Interviewer: The target is a response regulator from Pseudomonadota, possibly a single domain of it: MTTSVGSHLHTHAHLDGTLSVGLPYARFFKTPIRKPVPQSEDALAAAQSRPLRVLLVEDSALIRRHLVALIEDTEGVTVSGEVDTEADAIAALQRDDFDAAVVDLQLREGSGFGVLQHLKANRPDVLAIVLTNSNTSAMRSRSMALGAHHFLDKSSEFDCVGELLEAMRKP

The starting binder is this nanobody: QVQLVESGGGLVQAGGSLRLSCAASGSDLSKSITGWYRQAPGKQRELVAAIFGSGGTLYADSVKGRFTLSRDNAKNTVYLQMNSLKPEDTAVYYCNVYDGREYWGQGTQVTVSS

This is the structural model for those sequences.
Amino acid sequence: MTTSVGSHLHTHAHLDGTLSVGLPYARFFKTPIRKPVPQSEDALAAAQSRPLRVLLVEDSALIRRHLVALIEDTEGVTVSGEVDTEADAIAALQRDDFDAAVVDLQLREGSGFGVLQHLKANRPDVLAIVLTNSNTSAMRSRSMALGAHHFLDKSSEFDCVGELLEAMRKP
Amino acid sequence: QVQLVESGGGLVQAGGSLRLSCAASGSDLSKSITGWYRQAPGKQRELVAAIFGSGGTLYADSVKGRFTLSRDNAKNTVYLQMNSLKPEDTAVYYCNVYDGREYWGQGTQVTVSS
Repeated sequence: MTTSVGSHLHTHAHLDGTLSVGLPYARFFKTPIRKPVPQSEDALAAAQSRPLRVLLVEDSALIRRHLVALIEDTEGVTVSGEVDTEADAIAALQRDDFDAAVVDLQLREGSGFGVLQHLKANRPDVLAIVLTNSNTSAMRSRSMALGAHHFLDKSSEFDCVGELLEAMRKP
Repeated sequence: QVQLVESGGGLVQAGGSLRLSCAASGSDLSKSITGWYRQAPGKQRELVAAIFGSGGTLYADSVKGRFTLSRDNAKNTVYLQMNSLKPEDTAVYYCNVYDGREYWGQGTQVTVSS
């Protein structure tokens, strides 16, 4: 009979799928001056109100532990999935929502290239960050062609993962 | 060939301080990830702190404000300054280096008596 006190529902349903022709305004021009797209600001605000959810696709337990510690130290970002094969990564992407994926090209089974191809084809909404030992121009070019948004060297650019995810939180 | 030499462990009373050192040869720590892990009897090995090639640092919540990592690039050595030690900090402490391959030190015992 007694219900919980303080149930508050805040509905925010105005931004999904909206196509916008955003026109910025310059304050000093009298001709049609476009203003930045307001729905982008609302979408960014909504994203900042909930934690970003990150999938780790990495076969090294040591590296996953470092990544979890790094990402969880970043305000508003959480690791919500950890997988070590291509197949498990694809299954996770089909089952759950993620905002970003940190993808190693070398996995226990399969490859990170297969994960990138799946992301490009099926989840283009997910930011794809490659973090790998293989920092050659060929590996970078292939990763970018398969839809990677960022390509980072695992040894020298590891903490850039945190910076990129933090930047994703800030407008 | 990478070699890691750990030192600085020992017995200390609660509230005391120790400084652990991890000197490396065969890997440039300014271009590596260097971590300190610890393992207490009957527990899993856990990350204590890490310093990245950039100089950025990361600490476990249980040691924030008490432990400080630093790196001396000229000596290719990472230090873990441990202050305000508690009996719960008692463990074998392992230096770990990742430069594309994973390397571990032999471990150094830290014992904090109450």

Where do they meet?

Designer: On a patch of target helices and loops. Numbering each chain sequentially, the binder's framework residues Y37 and L47 lie against target H66. Its CDR2 covers L70, F158 and D159, while CDR3 reaches L62, I63 and the loop residues N133, K154 and S155. All structures and binding effects here come from computation, with nothing measured.

Interviewer: In the model, does S54K tighten or loosen the complex?

Designer: It loosens the modelled complex greatly. The binder's S54, in CDR2, hydrogen-bonds to target D159. Lysine might seem a natural partner for that acid, but the design has no reliable pose, so contacts cannot explain the loss. The starting binder remains the parent.

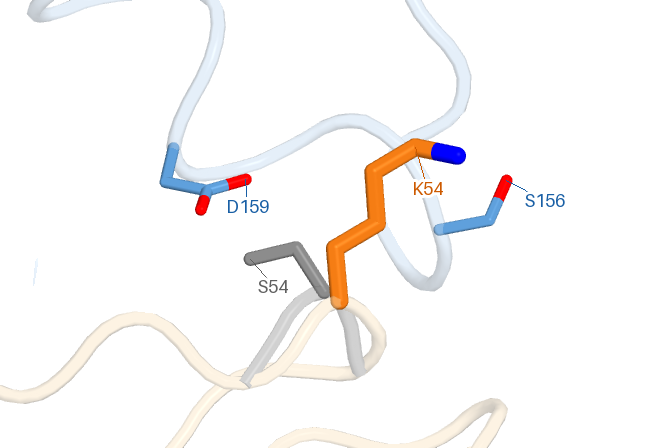
S54K near target S156 and D159, with the old side chain gray, the new one orange and target residues blue. Each close-up shows one of several predicted models, with close polar atoms joined by dashes; the text follows the consensus of the predictions, so the two can differ.

Interviewer: With F52Y and G100D together, would the binder hold on more firmly?

Designer: Yes, more firmly by prediction, and this becomes the parent. In CDR2, tyrosine keeps phenylalanine's contacts with target L70, F158 and D159 while adding a hydroxyl. In CDR3, D100 loses glycine's backbone hydrogen bond to target S155 and only grazes N133. The pose shifts too, so this design alone cannot apportion the credit.

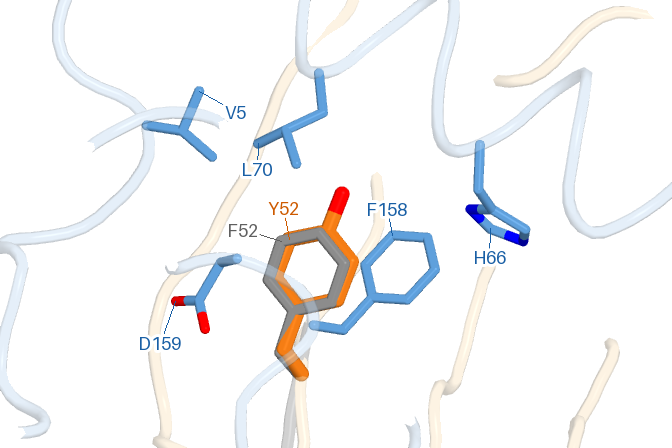
F52Y among target H66, L70, F158 and D159.

Interviewer: Where does a design with I33L and L58R stand against the parent?

Designer: Far behind in predicted binding, so both are dropped. In CDR1, L33 touches target H66 and F158 as isoleucine does. In CDR2, R58 retains leucine's contacts with target A69, L70 and D73, adding a salt bridge to D73 and a hydrogen bond to the A69 backbone. These apparently favorable contacts leave the loss unexplained.

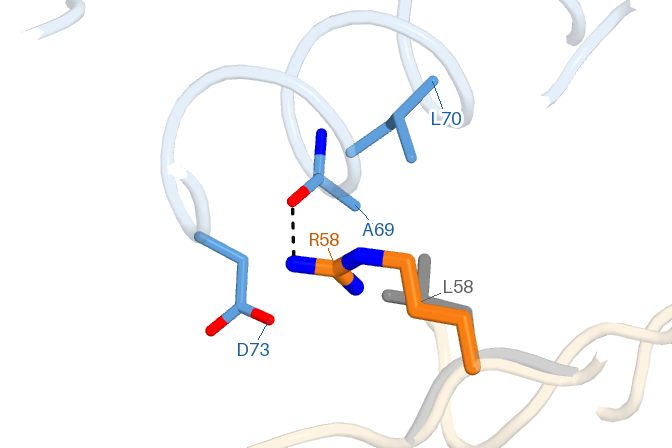
L58R beside target A69, L70 and D73.

Interviewer: Does N96L enhance binding?

Designer: Yes, it enhances predicted binding and is carried forward. This CDR3 position rests against target L62 both before and after. Replacing a polar amide with a hydrocarbon side chain probably suits that nonpolar neighbor. As the pose adjusts, the binder's K31 gains a backbone hydrogen bond to target S155, and its Y98 picks up contact with K154.

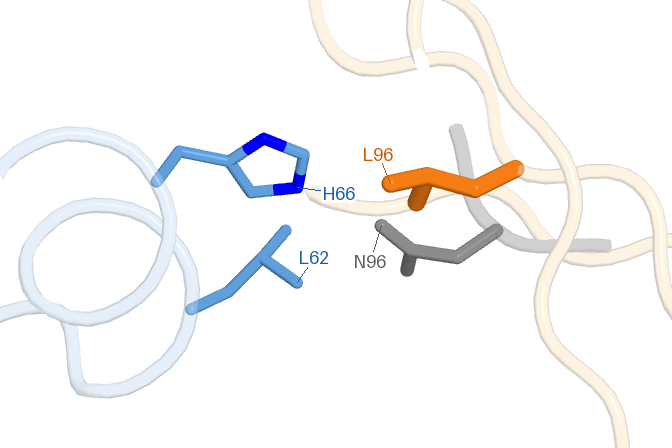
N96L near target L62 and H66.

Interviewer: Is the Y52L design a stronger binder?

Designer: No, it is predicted to be much weaker, and the parent stays. In the current parent, the binder's Y52 hydrogen-bonds to target H66 and lies against F158 and D159. Leucine keeps the latter contacts but cannot make that bond. Its shorter, branched shape may also be a poor replacement for a flat ring.

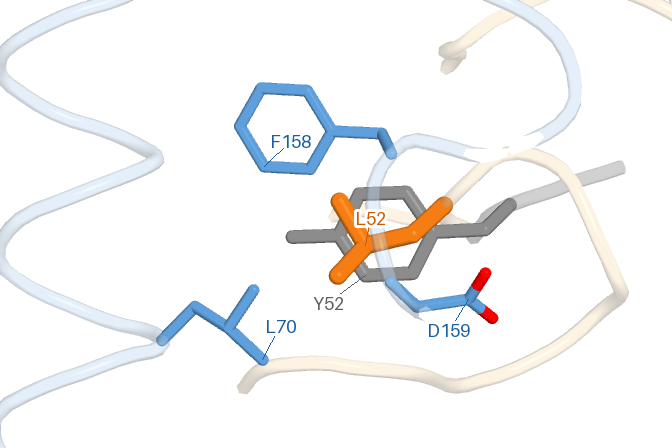
Y52L near target L70, F158 and D159.

Interviewer: Does Y52R tighten or loosen the modelled complex?

Designer: It loosens it sharply in the model, so tyrosine stays. Arginine contacts target H66 and F158 and forms a salt bridge with D159, but the hydrogen bond to H66 is gone and the binder sits differently. Pairing charges apparently cannot replace what the tyrosine provides.

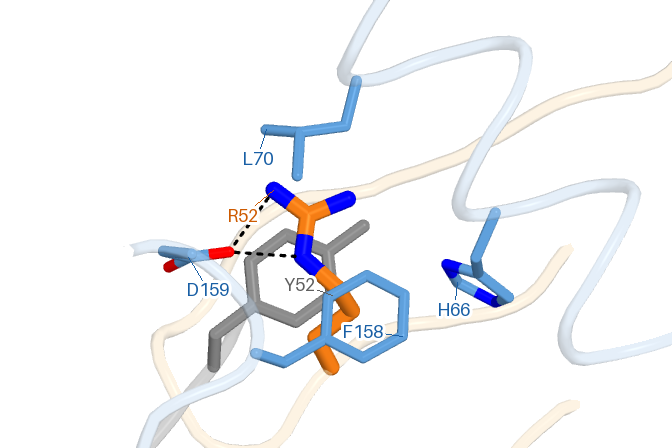
Y52R among target H66, L70, F158 and D159.

Interviewer: Would G56L with Y98D give a firmer hold?

Designer: No, the expected hold is far weaker, and neither is kept. In the parent, CDR2's G56 skims target D159, while CDR3's Y98 rests on I63 and K154 and hydrogen-bonds to N133. The new design yields no dependable pose. Leucine could strain the loop, or aspartate could leave a nonpolar surface uncovered, but the effects cannot be separated.

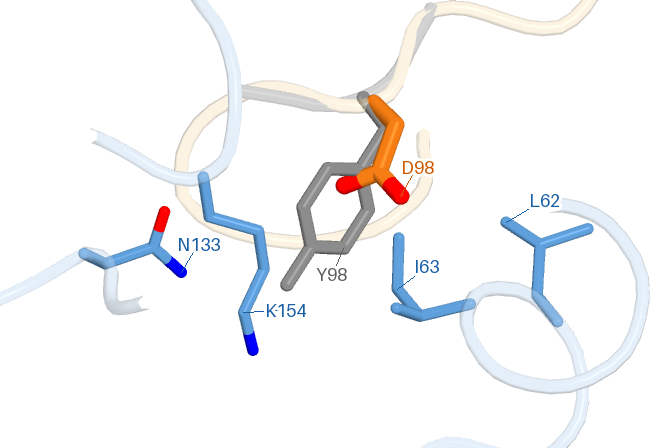
Y98D near target L62, I63, N133 and K154.

Interviewer: Where does S54M stand relative to the parent?

Designer: Ahead in predicted binding, making it the new parent. Serine offers a hydrogen bond to target D159. Methionine bonds to D159 through its backbone and extends along E157, D159 and C160. The binder's G55 and G56 also gain backbone hydrogen bonds to D159. A flexible, uncharged side chain seems to add packing while letting the loop settle around the aspartate.

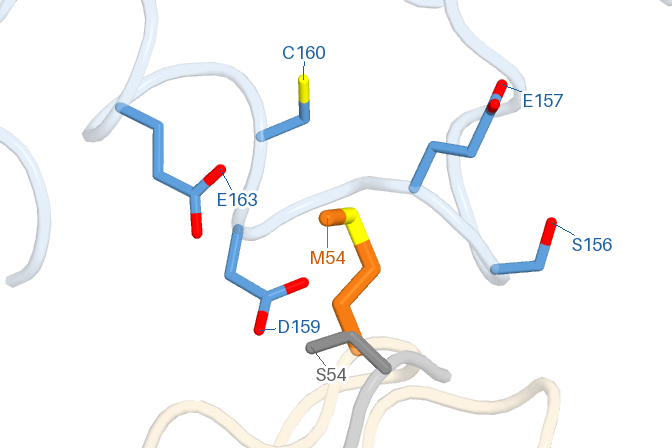
S54M beside target E157, D159 and C160.

Interviewer: Do A50P and Y52F together enhance binding?

Designer: No, they reduce predicted binding and are set aside. Proline at CDR2 position 50 only brushes target H66, as alanine does. F52 lies against H66, L70, F158 and D159 but has no hydroxyl for bonding to H66. The pose moves, and the binder's K31 loses its bond to S155. Either substitution could contribute.

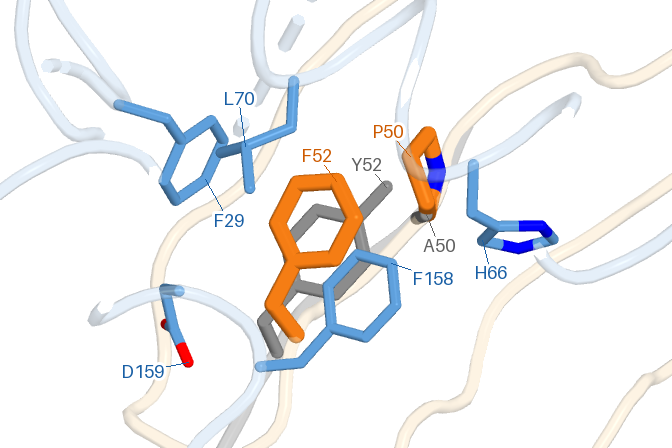
Y52F and A50P, with target H66, L70, F158 and D159.

Interviewer: Is a design with Y52F alone a stronger binder?

Designer: No, it is computed to be weaker, so the parent is unchanged. The ring still meets target F158 and D159, but the hydrogen bond to H66 disappears. This isolates the hydroxyl's value. Since the penalty is smaller than with leucine or arginine, ring and hydroxyl both appear to matter.

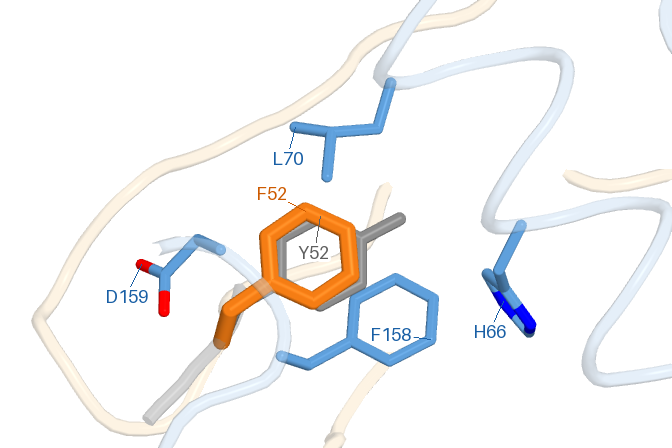
Y52F near target H66, L70, F158 and D159.

Interviewer: Does T57K tighten or loosen the complex?

Designer: Neither; predicted binding is about the same, and threonine stays. Although the pose shifts, neither residue at this CDR2 position makes a lasting contact with the target, which probably explains why the added charge matters so little.

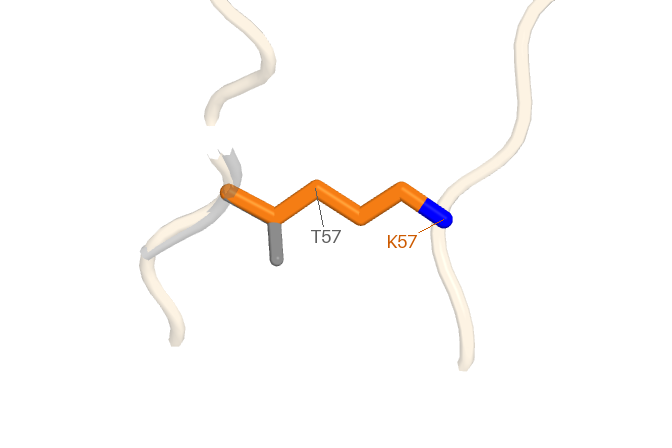
T57K, with no target residue close enough to be drawn.

Interviewer: With G53L, would the binder hold the target more firmly?

Designer: No, much less firmly in the model, so glycine is retained. In CDR2, G53 lightly touches target S155, S156 and D159. Leucine presses against both serines, but the binder moves, losing the backbone hydrogen bonds from K31 to S155 and from G55 to D159. The extra bulk probably disturbs a close fit.

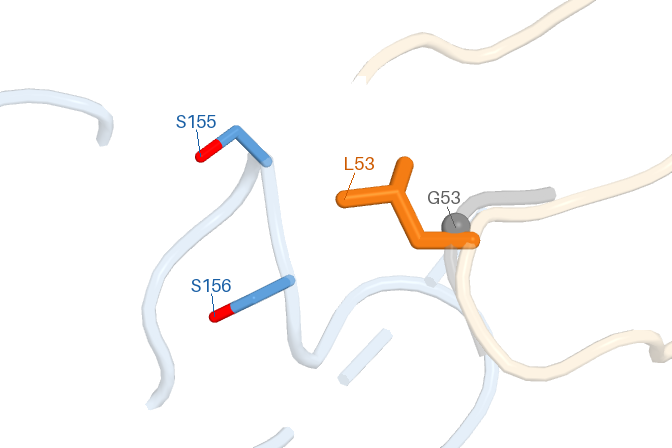
G53L beside target S155 and S156.

Interviewer: How does L58N compare with the parent?

Designer: It is roughly level in predicted binding and is not adopted. The binder's L58 lies against target A69 and D73, whereas the smaller, polar asparagine only grazes A69. That packing seems to contribute little.

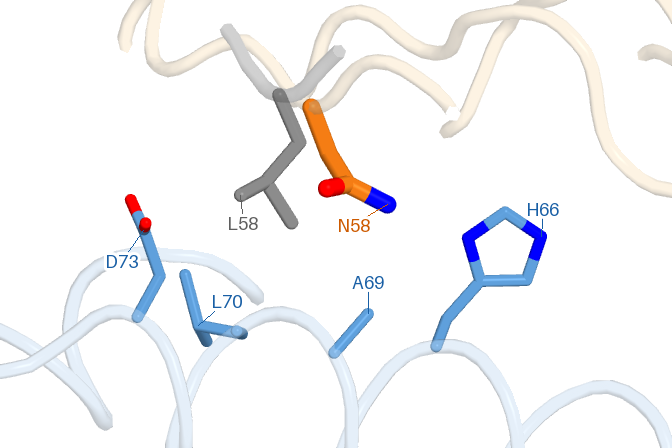
L58N near target A69, L70 and D73.

Interviewer: Does combining L96Y and D99Y enhance binding?

Designer: No, it reduces computed binding, and both are discarded. Tyrosine at 96 trades leucine's contact with target L62 for packing and a hydrogen bond with H66. CDR3 position 99 remains in marginal contact with N133 and S155. Leaving L62 is a plausible cost, though the paired substitution prevents a firm assignment.

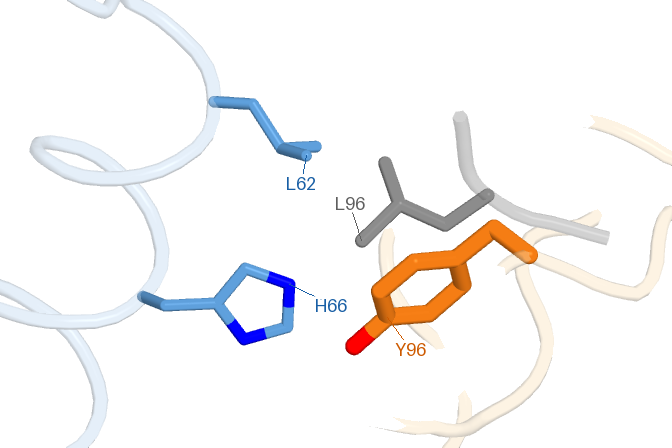
L96Y near target L62 and H66.

Interviewer: Is the K31S design a stronger binder?

Designer: No, it is predicted to bind about as well, and the parent stands. Serine at this CDR1 position loses lysine's contact with target S156 but preserves the backbone hydrogen bond to S155. A backbone interaction needs no particular side chain, which may explain the tolerance.

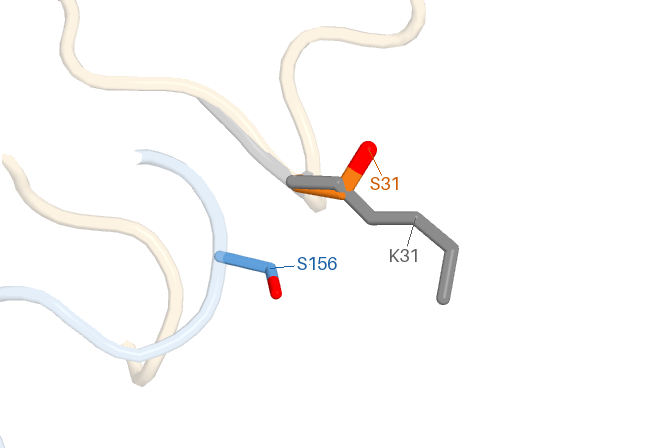
K31S beside target S156.

Interviewer: Do A50P and D100G tighten or loosen the complex?

Designer: They tighten the modelled complex, and the design becomes the parent. With Y52 still present, P50 now sits against target H66, which alanine only brushes. Restoring glycine at 100 removes a charge that has little contact with the target; G100 lightly touches N133 and S155. The binder's I33 also gains contact with H66, and Y98 with S155. Closer packing may help, but neither substitution is tested alone.

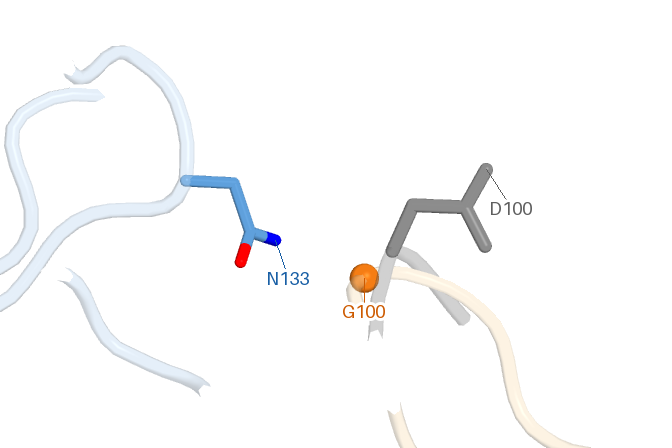
D100G near target N133.

Interviewer: Would S32R with M54W give a firmer hold?

Designer: No, a far weaker one is predicted, so neither is kept. In CDR1, arginine makes fuller contact with target S155 than serine does. Tryptophan, however, loses methionine's contact with C160 and its backbone bond to D159. The binder's K31 and G55 lose their backbone bonds too. Either bulky newcomer could be displacing the loops.

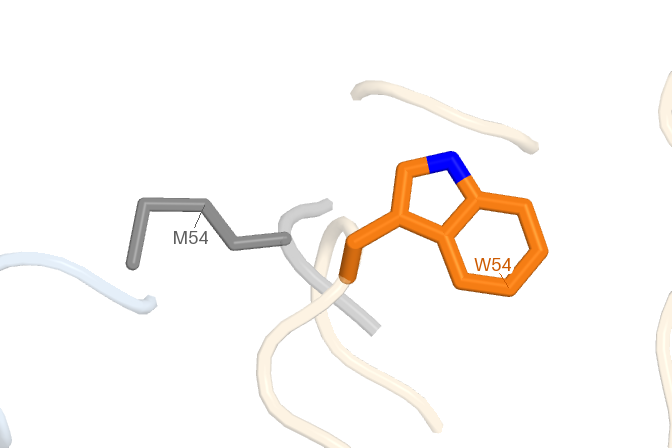
M54W, with no target residue close enough to be drawn.

Interviewer: Which design is best overall?

Designer: The one carrying A50P, F52Y, S54M and N96L, with position 100 back at glycine. It is predicted to bind far better than the start, with a confidently modelled interface: QVQLVESGGGLVQAGGSLRLSCAASGSDLSKSITGWYRQAPGKQRELVAPIYGMGGTLYADSVKGRFTLSRDNAKNTVYLQMNSLKPEDTAVYYCLVYDGREYWGQGTQVTVSS

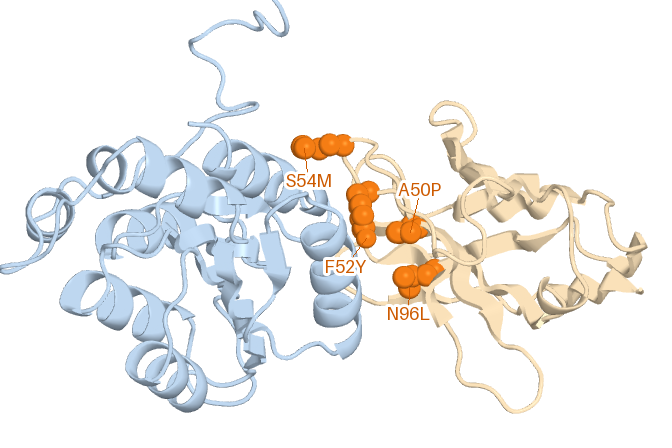
The final complex, with the target pale blue, the binder pale orange and side chains that differ from the start as orange spheres.

Interviewer: What does this target want from a binder?

Designer: The predictions favor close packing around target H66, supplied by the binder's I33, Y37, L47, P50 and Y52, with both tyrosines hydrogen-bonding to it. Position 52 prefers tyrosine over phenylalanine, and especially over leucine or arginine. Target D159 is well served by backbone hydrogen bonds from binder positions 54 to 56, with flexible methionine at 54 reaching C160 and glycine leaving room at 53. Target L62 favors leucine at 96. The binder's Y98 spans I63, K154 and N133, though its importance is never isolated.

There is more freedom at binder positions 31 and 57, and 58 tolerates asparagine. The predictions argue against bulk at 53, lysine at 54, and assuming that a positive charge near a target acid will help: both designs that add a salt bridge, to D73 or D159, fare far worse than their parents.